# Designing a minibinder for a phosphoribulokinase/uridine kinase domain

The target is a phosphoribulokinase/uridine kinase domain-containing protein from Candidatus Nealsonbacteria bacterium.

Target sequence: MTSFFLGIAGGSGTGKSTLAFALMDKYPKQISVLHFDDYQKKSGEIPILHGFENWDHPEAIDFEELIHDLNTLKNGETITVFTWCDERLNPDYAHKKKRVPMEIQPKAVIILEGYLTFYKPEVREFLDLMLYCDAPEEIRNQRRTKLRDEHYEEYIEKILRPMYNQYLEPTKQYAHHVIDITQFTKDELVLRIEKMLPFLRLDS

Starting binder: MKFKIEDFDIDEKSIKEMAERYKKNSSPEEIKELEKFLKPILQELINKAKETKDEKYATYGYNAYRFIRALRKR

This is the structural model for those sequences.
């Protein structure tokens, strides 16, 4: 059985992870979620810009390992990730950033969600459907969890905004659908997306 | 050469140095065999982390995972 790969991209604060979890919680036997952020490199391995570790740069991501794991899943094999992106598995998510092991099974649908999901053509080649969650910067900043460092406004101005404009926003061009998240509730988005999934037609 | 779960009570520098030593002293085929040998150890660490909920096994597991990744990249 060949998995259907759904990519969900967009800036931090657009609700990508919440949407992916909502879909997986609704269809736990049919949907696995792979979090792009689980492939972030460690502190000390991250590019520095303006005195900050630049977590929003493509070099902050281990794309080689992501592509390896996507290949493994495409071949019908289970992978293991060490995640901090599932608050249910990592209760210290906000404080300690400790990673825990999680198995990702190649179910009927595999969701890859993250901000630079569409950046590499090698990653895009796995994706059967690409959705970009869009929102104005003000909305994204209001919805996003504050970073740990004390310089939240400075990080936004010197790192997040330039990296978004340079690397993330241009990937919108690859999306099959651009979704203005200000126009929909979470439940409305789930209903729209689930109709695009192959197993729903078979189960109904 | 055998690994035990306790061998992964190590820091980041030690992981990188260990991976470099094995890659320098091993053929590509030997590295692939080492990875196959390490997979059950990683699975044991994952299972112990889940079963005991002891943080050390999650840490050892992540270290073993990173060692395997480091072997793969070169």
């Amino acid at each position: 059985m060949t998995s259907f790969f759904l990519g969900i991209a967009g800036g931090s604060g657009t609700g990508k992870s919440t949407l992916a979890f909502a879909l997986m919680d609704k269809y736990p036997k049919q949907i696995s979620v792979l979090h792009f952020d689980d492939y972030q490199k460690k502190s000390g391995e991250i590019p520095i810009l303006h005195g900050f570790e630049n977590w929003d740069h493509p070099e902050a991501i281990d794309f080689e390992e992501l592509i390896h794991d996507l290949n493994t899943l495409k071949n019908g094999e289970t992978i293991t990730v060490f995640t901090w992106c599932d608050e249910r598995l990592n209760p210290d998510y906000a404080h300690k950033k400790k990673r825990v092991p999680m198995e990702i099974q190649p179910k009927a649908v595999i969701i890859l969600e993250g901000y630079l999901t569409f950046y590499k053509p090698e990653v895009r080649e796995f994706l059967d459907l690409m959705l970009y969650c869009d929102a104005p910067e003000e909305i994204r900043n209001q919805r996003r969890t504050k970073l740990r460092d004390e310089h939240y406004e400075e990080y936004i101005e010197k790192i997040l905004r330039p990296m978004y404009n340079q690397y993330l926003e241009p990937t919108k061009q690859y999306a099959h659908h651009v979704i203005d998240i200000t126009q929909f509730t979470k439940d409305e988005l789930v209903l729209r997306i689930e109709k695009m999934l192959p197993f729903l037609r078979l189960d109904s | 050469m055998k690994f035990k779960i306790e061998d992964f009570d190590i820091d980041e520098k030690s992981i990188k140095e260990m991976a470099e030593r094995y890659k320098k002293n091993s053929s590509p085929e030997e590295i692939k065999e080492l990875e196959k040998f390490l997979k059950p150890i990683l699975q044991e660490l994952i299972n112990k982390a889940k079963e005991t909920k002891d943080e050390k096994y999650a840490t050892y597991g992540y270290n073993a995972y990173r060692f395997i990744r480091a072997l793969r990249k070169r």

All structures and binding effects described here come from computation, not from measurement.

## 1. R66H

Problem: The starting binder is the first template, the best design so far against which a variant is compared. What happens when R66H puts a shorter, mostly neutral side chain in its third helix?

Solution: Predicted binding is reduced, and the template stays. Neither design has a reliable placement on the target, so contacts cannot explain the loss.

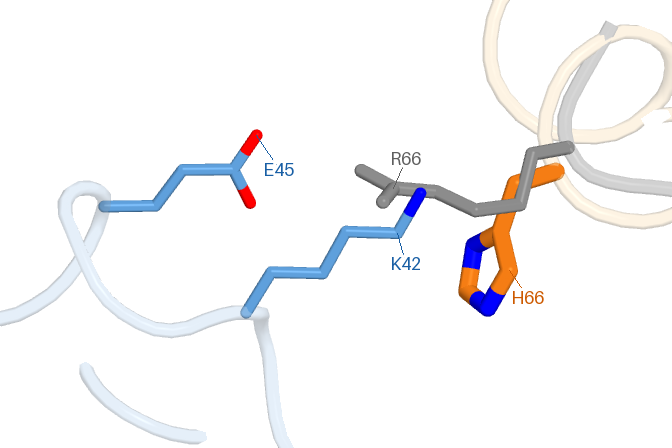
Binder replacement R66H near target K42 and E45, with the old side chain gray, the new one orange and target residues blue. Throughout, dashed lines are the polar contacts of just the one model drawn; some don't hold up in repeat predictions, and the text doesn't count them.

## 2. R72D

Problem: R72D reverses a charge late in the binder's third helix. How does the variant fare?

Solution: The replacement is predicted to be tolerated, but is not kept. The binding mode remains uncertain, so this says little about which charge the position prefers.

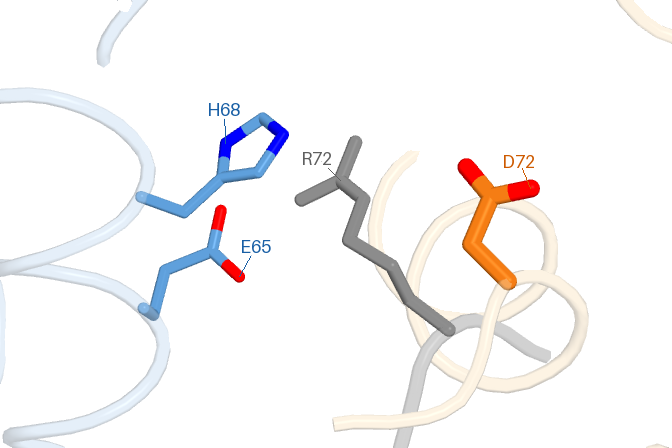
Binder replacement R72D with target E65 and H68.

## 3. E55F/R66F/R72D

Problem: What if the same reversal is joined by two phenylalanines in that helix, giving E55F/R66F/R72D?

Solution: The combination is computed to be unfavorable and is dropped. There is still no dependable pose to interpret. R72D was neutral alone, which casts suspicion on the phenylalanines without singling out either.

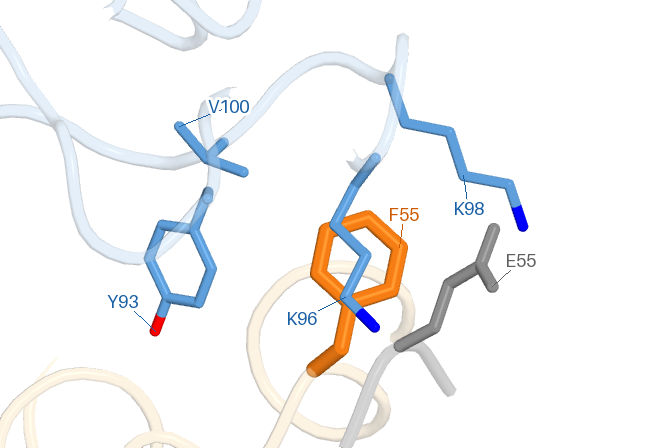
Binder replacement E55F with target Y93, K96, K98 and V100.

## 4. A49W

Problem: A49W swaps a methyl group for a large indole in the binder's second helix. What follows?

Solution: Predicted affinity increases greatly, and this variant becomes the template. The binder now adopts a credible pose, with W49 resting on target V100 and P101. These nonpolar strand residues suit a broad, flat ring, which probably supplies an anchor that alanine is too small to provide.

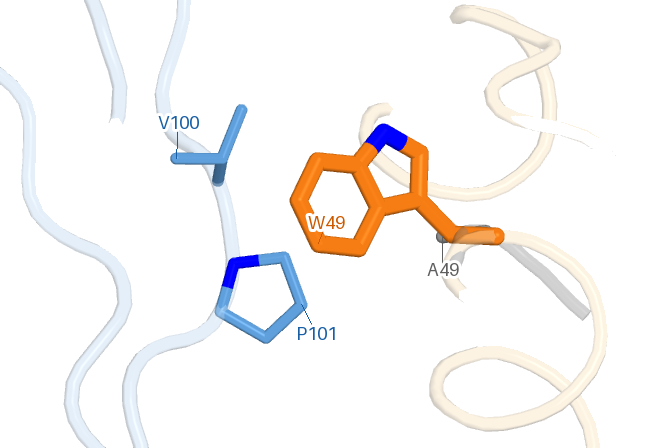
Binder replacement A49W with target V100 and P101.

## 5. A58L/T59D

Problem: How does A58L/T59D, which places a larger hydrophobic residue beside a new acid in the third helix, affect the binder?

Solution: The pair is predicted to be advantageous and is carried forward. Binder A58 only grazes target F82, R99, V100 and P101, whereas L58 packs against target Y93 and V100. Binder T59 hardly reaches target K98, but D59 forms a salt bridge with it.

Elsewhere, binder W49 gains contact with target Y93, binder Y65 settles against target V81, and binder R66 pairs with target E45. Both fuller packing and complementary charge plausibly help, though their shares cannot be separated.

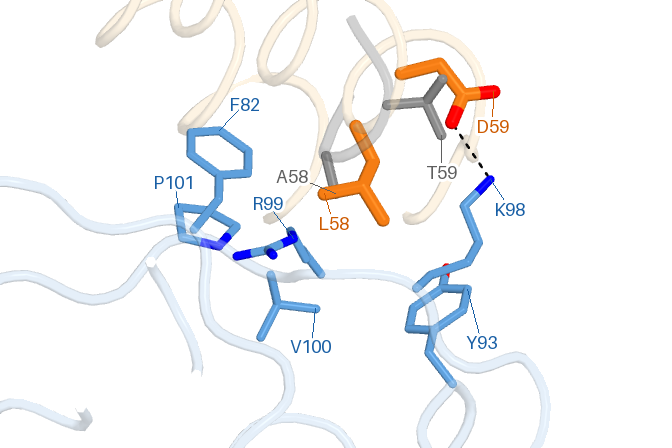
Binder replacements A58L/T59D with target F82, Y93, K98, R99, V100 and P101.

## 6. R69H

Problem: Does R69H, further along the third helix, alter the prediction?

Solution: Predicted binding is essentially unchanged, so the template stands. Binder R69 makes a salt bridge with target D62 and lies against target E65. Histidine gives up the bridge but keeps the packing and adds a hydrogen bond to E65. One polar interaction appears to compensate for the other.

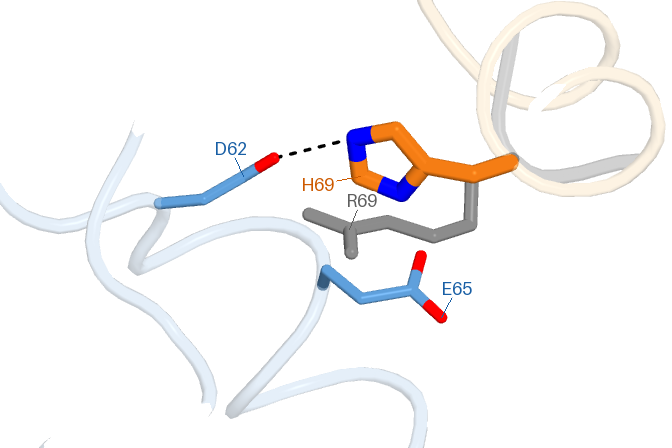
Binder replacement R69H with target D62 and E65.

## 7. G61A/R69H

Problem: What comes of adding a methyl group mid-helix along with the histidine, as G61A/R69H?

Solution: This variant is predicted to be tolerated and is not adopted. Binder A61 packs against target F82, which glycine only brushes, while H69 again trades target D62 for a hydrogen bond to target E65. There seems to be room for the methyl, but the extra contact brings no evident gain.

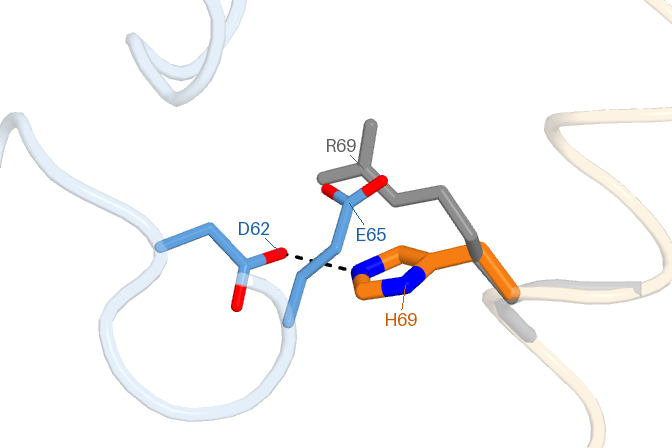
Binder replacement R69H with target D62 and E65.

## 8. M1H

Problem: M1H changes the binder's N-terminal residue. Does it matter?

Solution: The effect is computed to be neutral, and M1 stays. Neither side chain makes lasting contact with the target, which likely explains the indifference.

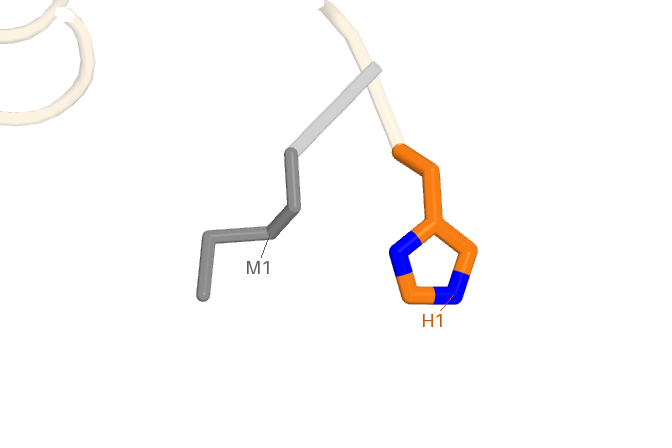
Binder replacement M1H, with no target residue close enough to draw.

## 9. L58V/R66L

Problem: L58V/R66L shortens one third-helix side chain and makes another nonpolar. What is the result?

Solution: Predicted affinity decreases, and the template is retained. Binder V58 still touches target Y93 but, unlike leucine, misses V100. Binder R66 forms a salt bridge with target E45 and packs along target K42 despite their shared positive charge, whereas L66 holds neither contact.

Either loss could be responsible. Still, every variant that removes R66 has done worse, consistent with a need for a long, basic side chain there.

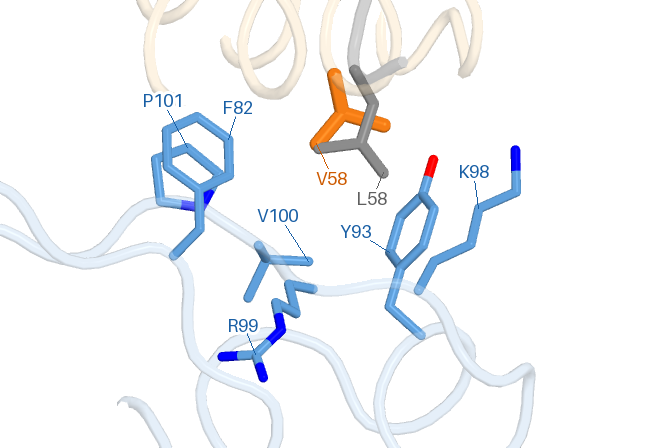
Binder replacement L58V with target F82, Y93, K98, R99, V100 and P101.

## 10. Y57I/G61A/R69H

Problem: How does the binder respond to Y57I/G61A/R69H, all in its third helix?

Solution: Predicted binding stays about level, and nothing is carried forward. Binder position 57 has no persistent target contact as either tyrosine or isoleucine. Binder A61 and H69 repeat their interactions with target F82 and E65, and binder E55 gains packing against target K98. As before, added contacts need not yield a better prediction.

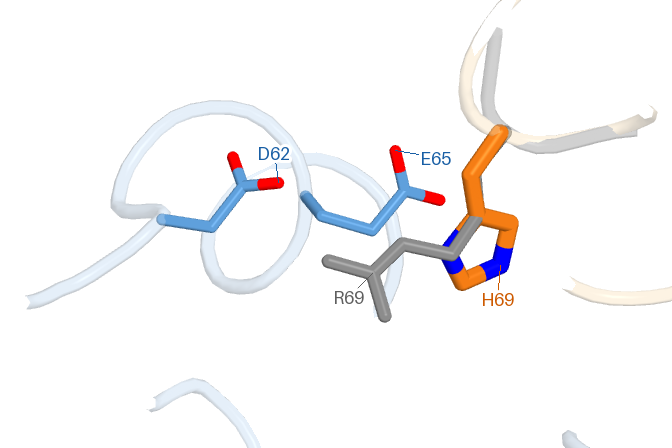
Binder replacement R69H with target D62 and E65.

## 11. E30Q/K53G/R69H

Problem: E30Q/K53G/R69H removes a charge from the second helix, puts glycine in the following loop and includes the histidine. How does it compare?

Solution: Predicted binding is improved, and all three replacements enter the template. Binder position 30 stays clear of the target, and G53 loses the lysine's faint contact with target Y93. H69 makes its familiar switch from target D62 to a hydrogen bond with target E65. Binder W49, E55 and L58 all stop packing against Y93.

These contacts do not explain the gain. Since R69H was neutral alone, E30Q or K53G probably contributes, perhaps with glycine easing the turn between helices, but neither is tested separately.

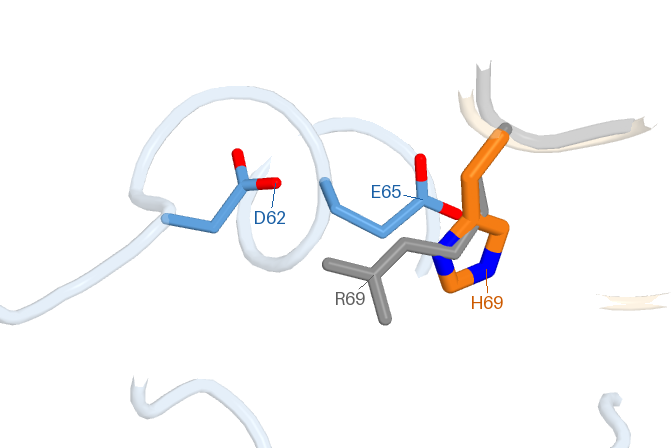
Binder replacement R69H with target D62 and E65.

## 12. R74K

Problem: What does R74K, an exchange of basic residues at the binder's C-terminus, do?

Solution: It is predicted to be tolerated, leaving the template as it is. Binder R74 has no stable partner on the target, and K74 only skims target E64, apparently too lightly to matter.

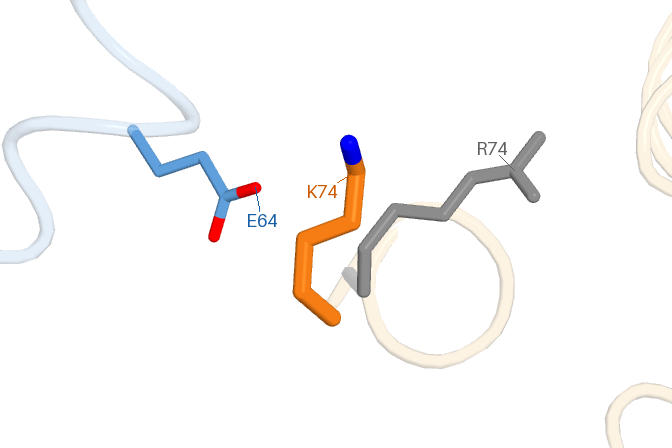
Binder replacement R74K with target E64.

## 13. Y62Q

Problem: Y62Q exchanges an aromatic ring for a flexible amide in the middle of the third helix. What is the effect?

Solution: The replacement is predicted to be severely damaging and is discarded. Binder Y62 packs against target F82 and R99. Glutamine keeps only the F82 contact, and binder I46 loses its own hold on F82. The ring likely offers a broad surface to both the phenyl group and the arginine while supporting the packing nearby.

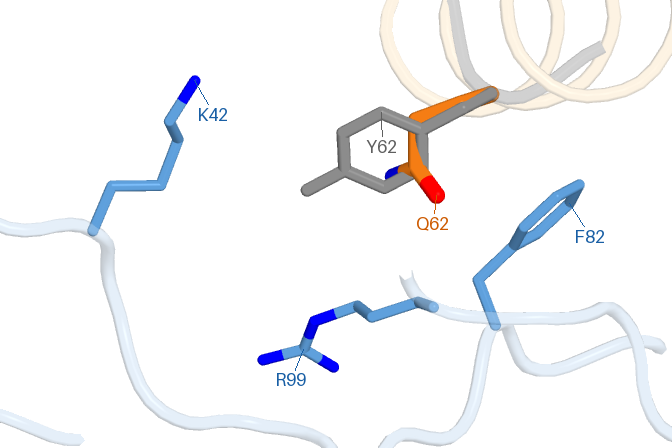
Binder replacement Y62Q with target K42, F82 and R99.

## 14. D54E

Problem: D54E lengthens an acid in the loop before the binder's third helix. Is the prediction affected?

Solution: Predicted affinity holds steady, and D54 remains. Neither acid engages the target consistently, and the charge is conserved, so the interface probably sees little difference.

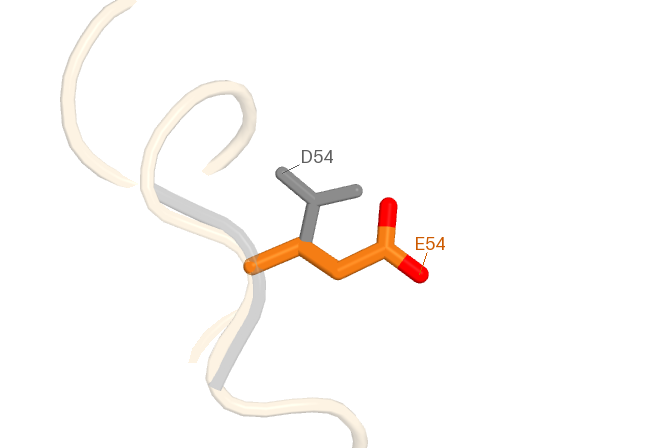
Binder replacement D54E, with no target residue near enough to draw.

## 15. K16E/L42F

Problem: K16E/L42F reverses a charge in the binder's first helix and enlarges a hydrophobic residue in its second. What happens?

Solution: The pair is computed to be strongly unfavorable, so the template is kept. Binder K16 forms a salt bridge with target E45, whereas E16 brings a negative charge close to that acid. Binder F42 keeps leucine's contact with target F82 and also reaches target T80, but binder I46 loses F82 and binder L58 loses target K98. Repulsion, crowding by the larger ring, or both could account for the drop.

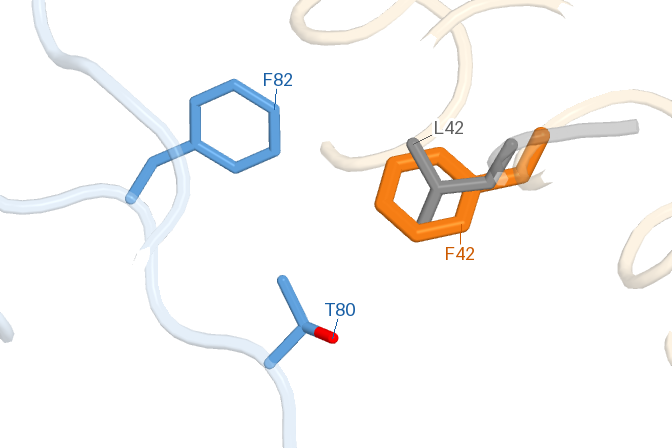
Binder replacement L42F with target T80 and F82.

## The resulting design

The best design is variant 11, which carries E30Q/A49W/K53G/A58L/T59D/R69H. It has a confidently modelled interface and far better predicted binding than the start.

Final binder: MKFKIEDFDIDEKSIKEMAERYKKNSSPEQIKELEKFLKPILQELINKWKETGDEKYLDYGYNAYRFIHALRKR

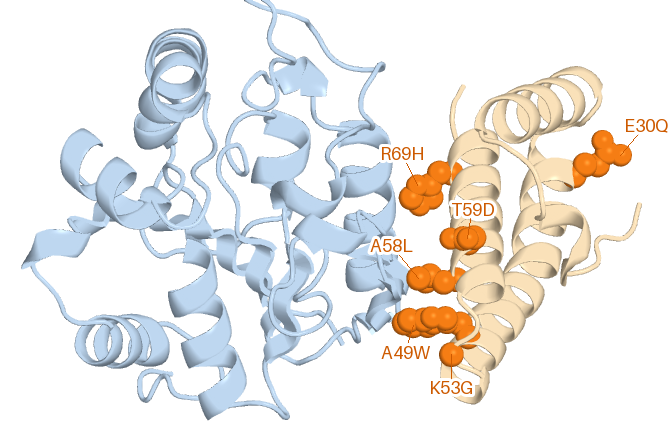
The final complex, with the target pale blue, the binder pale orange and side chains that differ from the start as orange spheres.

## What this target wants

The predictions favor hydrophobic cover for the target's strand residues V81, F82, V100 and P101. The clearest evidence supports large aromatics at binder positions 49 and 62, with W49 on target V100 and P101 and Y62 on target F82 and R99. Binder L42, I46, L58 and Y65 complete this surface.

Around it, the modelled interface matches charges. Binder acids E55 and D59 meet target K98, with E55 also reaching target K96, and binder E12 pairs with target K42. Binder K16 and R66 meet target E45, while binder R72 and K73 pair with target E65 and D62, respectively. Most of these pairings are not tested individually. Binder position 69 accepts either arginine or histidine.

The predictions argue against shrinking binder W49 to alanine, exchanging Y62 for glutamine or removing R66. An acid at binder position 16, a bulkier residue at 42 and a shorter one at 58 also call for caution, although each is tried only alongside another replacement.